Side-chain swaps in an antibody Fv against a FeoA family protein

The target is a FeoA family protein from Amphibacillus: MKLPNCQRGKNFRIINLPHDQMLSIFSIASGSIIKVLAKQPFKGPVLLQINRRKVAIGYDIAKQIIVEEVVGFGLS

The starting Fv, with its residues marked VH or VL and numbered sequentially along each chain, is: VH: EVQLVESGGGLVQPGGSLRLSCATSGYTFTDYTMHWMRQAPGKGLEWVAGIYPKDGEISHNQRFMDRFTISVDKSTSTAYMQMNSLRAEDTAVYYCARAYIGKGARGFIGLDVWGQGTLVTVSS VL: DIQMTQSPSSLSASVGDRVTITCRASQDVYNYLNWYQQKPGKAPKLLIYYADRLESGVPSRFSGSGSGTDYTLTISSLQPEDFATYYCQQDSTSEWTFGQGTKVEIK

A model of the two together, with the target as the first chain:
């Protein structure tokens, strides 16, 4: 599913993403585990937690990120 | 000068309908989201719904979605709210206001310009 | 939806007082929190957006702070034109909500 369509508070694995300088700077890649913290409506940004960081991703980039929900997420 | 002007308010009987208009000028209509709020006499502000004119995306307060429908006309830079099955508790001043979506990661910059409001009175 | 609760509901203050108004969200709003001022018979005016960013043309005696579920509007030295009702509002989700308002009255 596309990142902007993801439910707030759920965890996801990145399956596919665009080549983008900001995604590379934050080390966001295929296989990364993320949590959707917030998403503003009307094509606003999606706020993610990845590792210990909170990263806001603009809609134009976020709509190109494909994820799948992680079931039975193991945290430590 | 940016202006938002509401119209279409008035006195209506319970069960009646009204269509509110929000005429805009002085800015690029499709660069901002448009929102309707209401305020009952002596009460606080309540968000009713919003629309993004660029693509027609709508978000509603679920309390109103069965009776109130919003739309825009990009050619006239005007937003509308159709209110049906009106009840006494819908008596309020209705405002339109715009909100800017920052590009990229910035998000909304709040409801920065409001109209003057239009009074809707629903009396039995 | 996210409920917004303001405290106090009203207060009385004198010109020159430091005034603090709080807003508590039922869930984290991640600083997507705005403050508005409304005078009787007028439309609301945006003061603060994104928790702590001052809107253009708003006097610097207004400031916002907070994070998570707890946010604060501060007026450092109350002026005669600041007697009004203040509202917080969250825009972190698809359903936007306002606090119930805080009326600031002259003592």
């Amino acid at each position: 599913m596309k990142l902007p369509n993801c439910q707030r508070g759920k965890n996801f694995r990145i399956i596919n993403l665009p080549h983008d300088q900001m995604l590379s700077i934050f080390s966001i890649a295929s296989g990364s585990i993320i949590k959707v913290l917030a998403k503003q409506p009307f094509k606003g940004p999606v706020l993610l937690q990845i590792n210990r960081r909170k990263v806001a991703i603009g809609y134009d980039i976020a709509k190109q990120i494909i994820v799948e929900e992680v079931v039975g997420f193991g945290l430590s | 000068e940016v202006q938002l002007v509401e119209s279409g308010g008035g006195l209506v009987q319970p069960g009646g309908s009204l269509r509110l208009s929000c005429a805009t000028s002085g800015y690029t209509f499709t660069d901002y989201t448009m929102h309707w709020m209401r305020q009952a006499p002596g009460k606080g502000l309540e968000w009713v719904a919003g629309i993004y004119p660029k693509d027609g995306e709508i978000s509603h307060n679920q309390r109103f979605m069965d009776r109130f429908t919003i739309s825009v006309d990009k050619s006239t830079s005007t937003a509308y709210m159709q209110m049906n099955s009106l009840r006494a508790e819908d008596t309020a001043v209705y405002y339109c206001a715009r909100a800017y979506i920052g590009k990229g990661a910035r998000g909304f910059i709040g409801l920065d310009v409001w109209g003057q409001g239009t009074l809707v009175t629903v009396s039995s | 939806d996210i409920q917004m609760t303001q405290s106090p509901s009203s207060l009385s203050a004198s010109v020159g007082d430091r005034v603090t108004i709080t807003c508590r969200a039922s869930q984290d709003v991640y600083n997507y929190l705005n403050w508005y001022q409304q005078k009787p018979g007028k439309a609301p005016k945006l003061l603060i957006y994104y928790a702590d960013r001052l809107e253009s043309g708003v006097p610097s005696r207004f400031s916002g702070s907070g994070s998570g579920t707890d946010y604060t509007l501060t007026i450092s030295s109350l002026q005669p034109e600041d007697f009004a009702t203040y509202y917080c509002q969250q825009d972190s989700t698809s359903e936007w909500t306002f606090g119930q308002g805080t009326k600031v009255e002259i003592k």

All structures here are predicted, and every binding outcome is computed from them rather than measured.

The first variant combines VH D55V and F108T with VL Y30F and D91L, and its predicted affinity trails that of the starting design, which remains the running best. VH Val55 gives up the salt bridge to target Lys43, and VH Thr108 keeps a backbone hydrogen bond to Gln40 but loses the ring's packing against Gln40, Pro41 and Phe42. VL Leu91 forfeits a side-chain hydrogen bond to Gln40. Since VL Phe30 retains the tyrosine's contacts, the other swaps are likelier causes.

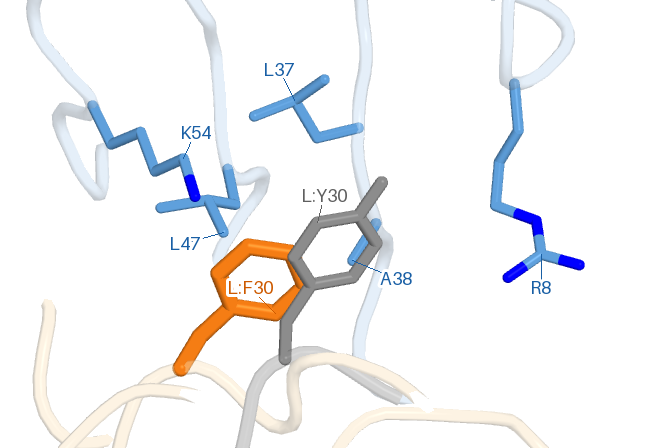
VL Y30F near Leu37, Ala38, Leu47 and Lys54, with the old side chain gray, the new one orange and target residues blue. In every panel, a dashed line is a polar contact in that particular model; the description keeps to bonds found in a majority of the models.

According to the model, VH E57P with VL D28F and Y30W likely diminishes binding greatly. No reliable complex emerges, so only the old contacts offer clues. Proline cannot reproduce the salt bridge from VH Glu57 to Lys43, and tryptophan may crowd the Leu37, Ala38, Leu47 and Lys54 patch occupied by VL Tyr30. The backbone of VL Asp28 had bonded to Arg8.

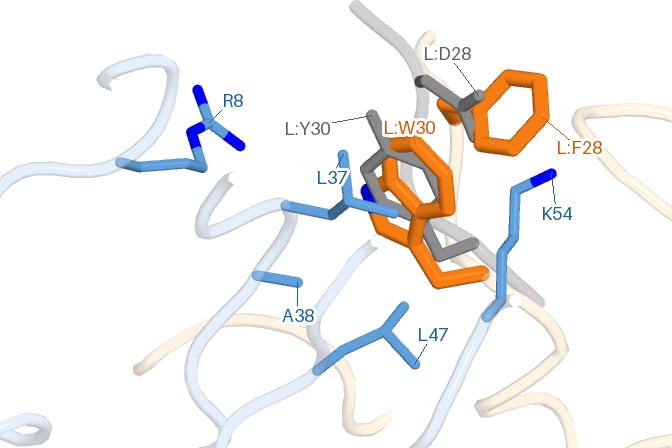
VL Y30W and D28F beside target Arg8, Leu37, Ala38, Leu47 and Lys54.

Should VH S59G, I101V and A105K be adopted, the target is expected to be held more weakly. The smaller VH Gly59 and Val101 only graze Phe42, against which their predecessors rested. VH Lys105 reaches Met22 as well as Ala56, apparently without compensating for the thinner cover around Phe42.

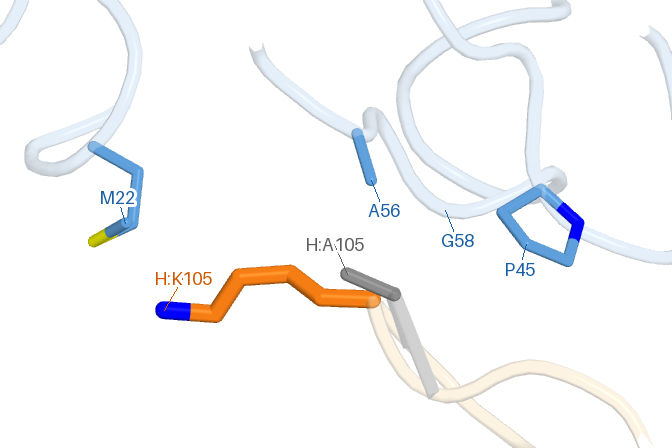
VH A105K with target Met22, Pro45, Ala56 and Gly58.

For VH T33Y, A105N and F108Y, the prediction is that binding is sharply down. The Fv cannot be placed with confidence, and no single swap can be blamed. VH Thr33 already meets Phe42, so a ring there may not fit, while VH Asn105 puts a polar amide where a methyl group met Ala56. VH Tyr108 adds a hydroxyl to the ring lying along Gln40, Pro41 and Phe42.

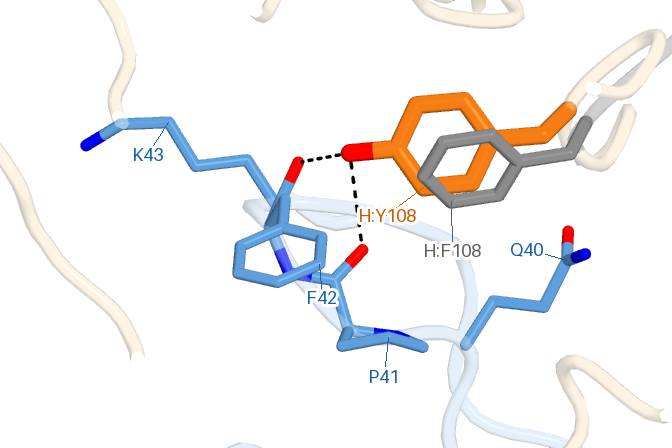
VH F108Y alongside target Gln40, Pro41, Phe42 and Lys43.

The computed affinity conferred by VH G107T with VL Y30L and Y32F falls short of the running best. The pose shifts, and VL Leu30 leaves the Leu37 and Leu47 patch for Arg8. VH Thr107 gains Ala56 and VL Phe32 gains Lys39, but VH Tyr52 slides from Phe42 to Lys43, and VH Lys54 approaches the like-charged target Lys63. An aromatic ring at VL 30 may help hold the original orientation.

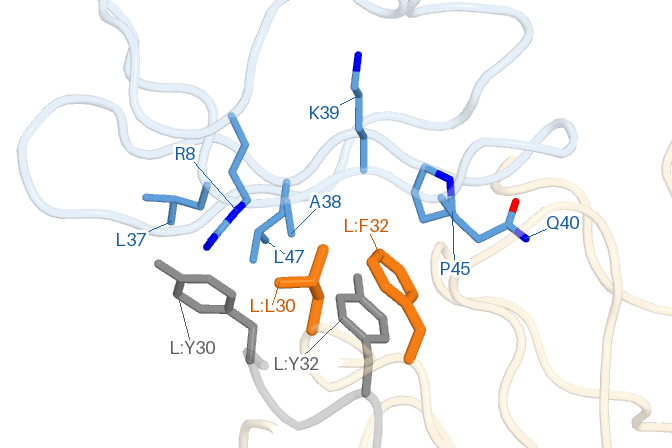
VL Y32F and Y30L among target Arg8, Leu37, Ala38, Lys39, Gln40 and Leu47.

In the model, VH G104L and G107S with VL Y32W and S94T likely weaken binding. VL Trp32 meets Ala38 and Gln40 as the tyrosine did, and the other new side chains remain peripheral. The unchanged VH Phe108, however, loses Pro41, Phe42 and its backbone bond to Gln40, suggesting that added bulk nearby disturbs CDR-H3.

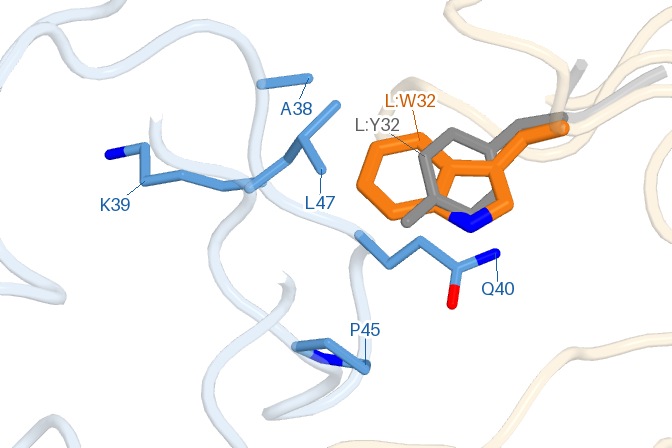
VL Y32W next to target Ala38, Lys39, Gln40, Pro45 and Leu47.

With VH D55E and G107L and VL S94A, the predicted hold on the target is far weaker. No dependable pose is found. VH Glu55 keeps the charge that paired with Lys43 but lengthens its reach, and VH Leu107 adds bulk where glycine skimmed Gln40 and Pro45. VL Ser94 only brushed Pro41, so these contacts do not readily explain so large a loss.

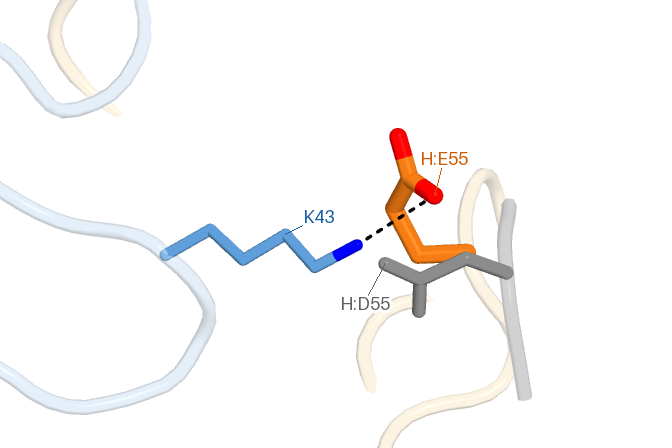
VH D55E and target Lys43.

The computed call for VH T33W, G104I, A105V and F108S is a steep drop in binding. The complex is again uncertain. Tryptophan at VH 33 may crowd Phe42, while serine at VH 108 removes the ring beside Gln40 and Pro41. Branched side chains at VH 104 and 105 could also constrain the loop near Pro45 and Ala56.

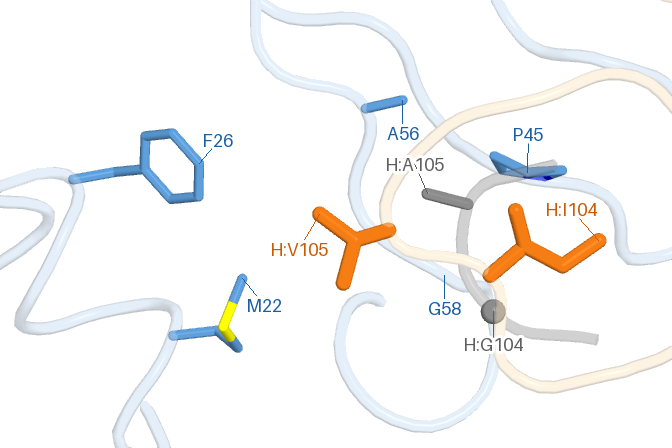
VH G104I and A105V facing target Met22, Phe26, Pro45, Ala56 and Gly58.

The predicted affinity conferred by VH I101L and G104R with VL S92K exceeds that of the running best, and all three swaps are carried forward. VH Leu101 contacts Gly44 instead of Phe42, and VH Arg104 stays marginal. VL Lys92 takes over Ala38 from VL Tyr30 but sits near the like-charged Arg8, which loses its bond to VL Asp28. These contacts do not clearly account for the gain.

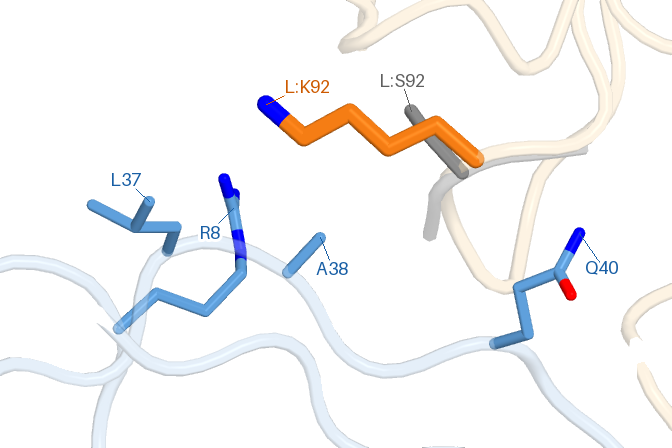
VL S92K near target Arg8, Leu37, Ala38 and Gln40.

By the model's account, adding VH F108Y with VL T93D and S94G likely enhances binding, and this variant becomes the running best. VH Tyr108 trades contact with Phe42 for a hydrogen bond to the Pro41 backbone. VL Asp93, replacing a loosely engaged threonine, forms a salt bridge with Arg8 and bonds to the Lys39 backbone, while VL Gly94 stays peripheral. These polar gains plausibly outweigh the Phe42 packing lost by VH His35 and the hydrogen bond lost by VH Glu57. The earlier setback involving F108Y may therefore reflect its companion swaps.

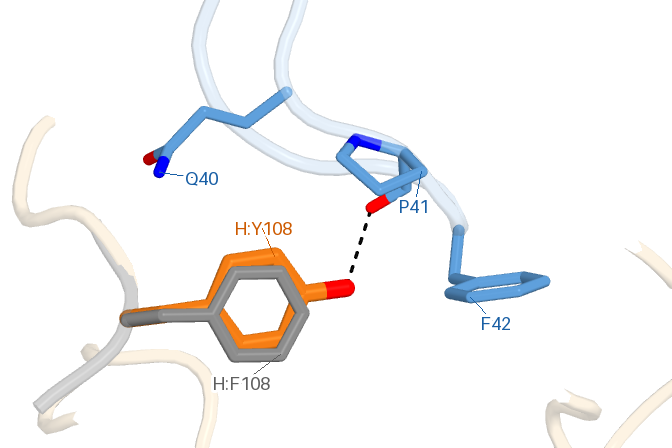
VH F108Y against target Gln40, Pro41 and Phe42.

Should VH I51M and L101W and VL D93M be adopted, the target is predicted to be held much more weakly. The model settles on no credible arrangement. Neutral VL Met93 cannot form the Arg8 salt bridge, and VH Trp101 may be too large beside Gly44. VH Ile51 had only a glancing contact with Phe42.

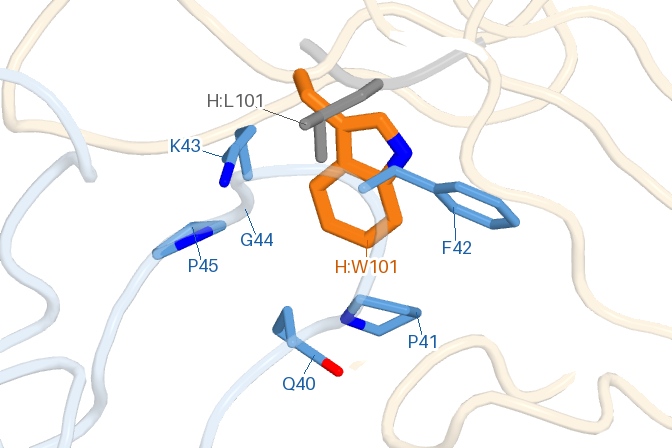
VH L101W beside the target stretch from Gln40 to Pro45.

For VH S59R and L101F with VL Y30D, modelled binding is well down. This is despite new contacts: VH Arg59 reaches Pro41, VH Phe101 reaches Lys43, and VL Asp30 forms a salt bridge with target Lys54. The aspartate gives up Leu37, however, and packing is lost between VH Tyr108 and Pro41, VH Ala105 and Ala56, and VL Asp93 and Arg8. A charge pair seems a poor substitute for a ring on the partly hydrophobic patch facing VL 30.

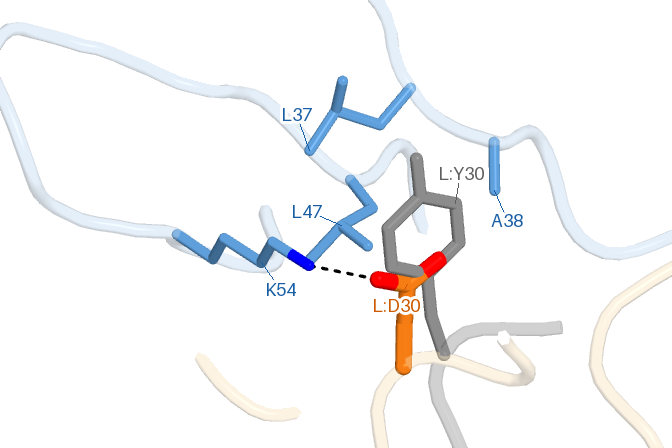
VL Y30D with target Leu37, Ala38, Leu47 and Lys54.

The expected affinity conferred by VH T33W and E57L with VL Y32N lies far below that of the running best. No trustworthy pose results, as with every variant carrying a ring at VH 33, although other swaps always accompany it. VH Leu57 also removes an acid bordering Phe42, and VL Asn32 removes the ring that covered Ala38 and Gln40.

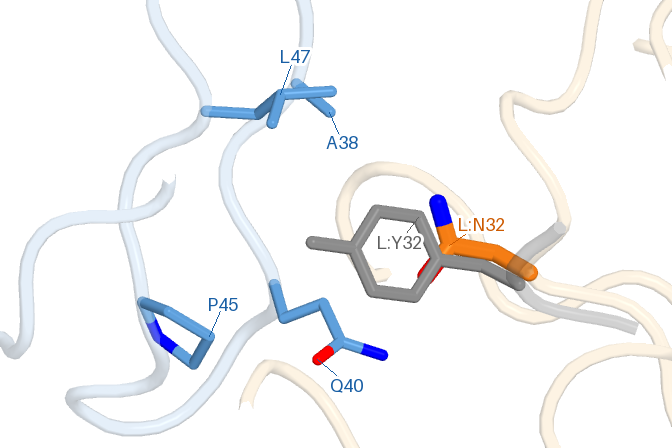
VL Y32N, laid onto the earlier design's pose, near target Ala38, Gln40, Pro45 and Leu47.

The model suggests that VH L101I and Y108F with VL D93T, all reversions to starting residues, likely diminish binding substantially. The hydrogen bonds to Pro41 and Lys39 and the Arg8 salt bridge disappear, VH Phe108 loses its backbone bond to Gln40, and VH Ile101 sits loosely. Restored Phe42 contacts from VH His35, Glu57 and Phe108 do not make up the difference, supporting the joint value of the reverted swaps.

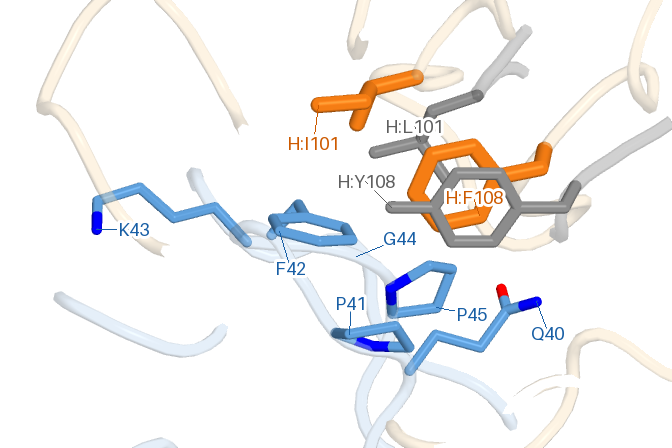
VH Y108F and L101I along the target from Gln40 to Pro45.

With VH I51V, E57D, A105G and G107P, the target is expected to be held more tightly, and these swaps are kept. VH Asp57 still rests against Phe42, Val51 and Pro107 remain marginal, Gly105 loosens its contact with Ala56, and Leu101 moves from Gly44 to Lys43. The contacts explain little here, though proline may stiffen CDR-H3 in a suitable shape.

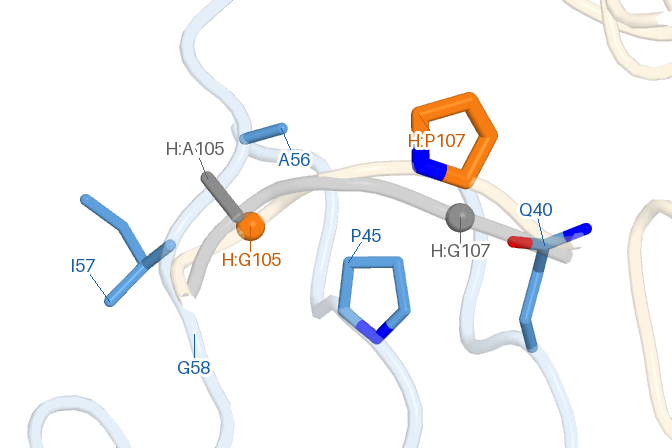
VH A105G and G107P near target Gln40, Pro45, Ala56, Ile57 and Gly58.

This last variant is the best overall, with a confidently modelled interface and predicted binding far stronger than at the start: VH: EVQLVESGGGLVQPGGSLRLSCATSGYTFTDYTMHWMRQAPGKGLEWVAGVYPKDGDISHNQRFMDRFTISVDKSTSTAYMQMNSLRAEDTAVYYCARAYLGKRGRPYIGLDVWGQGTLVTVSS VL: DIQMTQSPSSLSASVGDRVTITCRASQDVYNYLNWYQQKPGKAPKLLIYYADRLESGVPSRFSGSGSGTDYTLTISSLQPEDFATYYCQQDKDGEWTFGQGTKVEIK

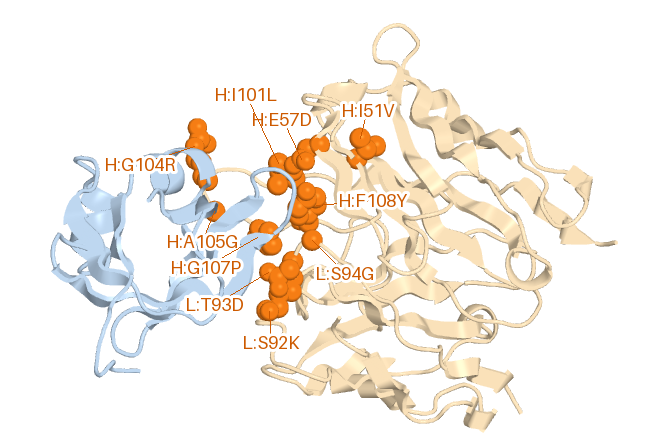
The final complex, with the target pale blue, the Fv pale orange and side chains that differ from the start as orange spheres.

The predictions favor a binder built around the target segment from Gln40 to Lys43. Phe42 is enclosed by VH Thr33, Tyr52, Asp57 and Ser59, while Lys43 pairs with VH Asp55 and lies against VH Leu101. Gln40 and Pro41 suit both rings and hydrogen-bonding partners, supplied by VH Tyr108 and VL Tyr32, Asp91 and Trp96. Arg8 favors an acid at VL 93, and the Leu37, Leu47 and Lys54 patch suits tyrosine at VL 30.

Because the swaps come in groups, the cautions are inferences. The predictions discourage rings at VH 33 and 101, small side chains at VH 108 and VL 32, non-aromatic residues at VL 30, and loss of the acids at VH 55, VL 91 and VL 93.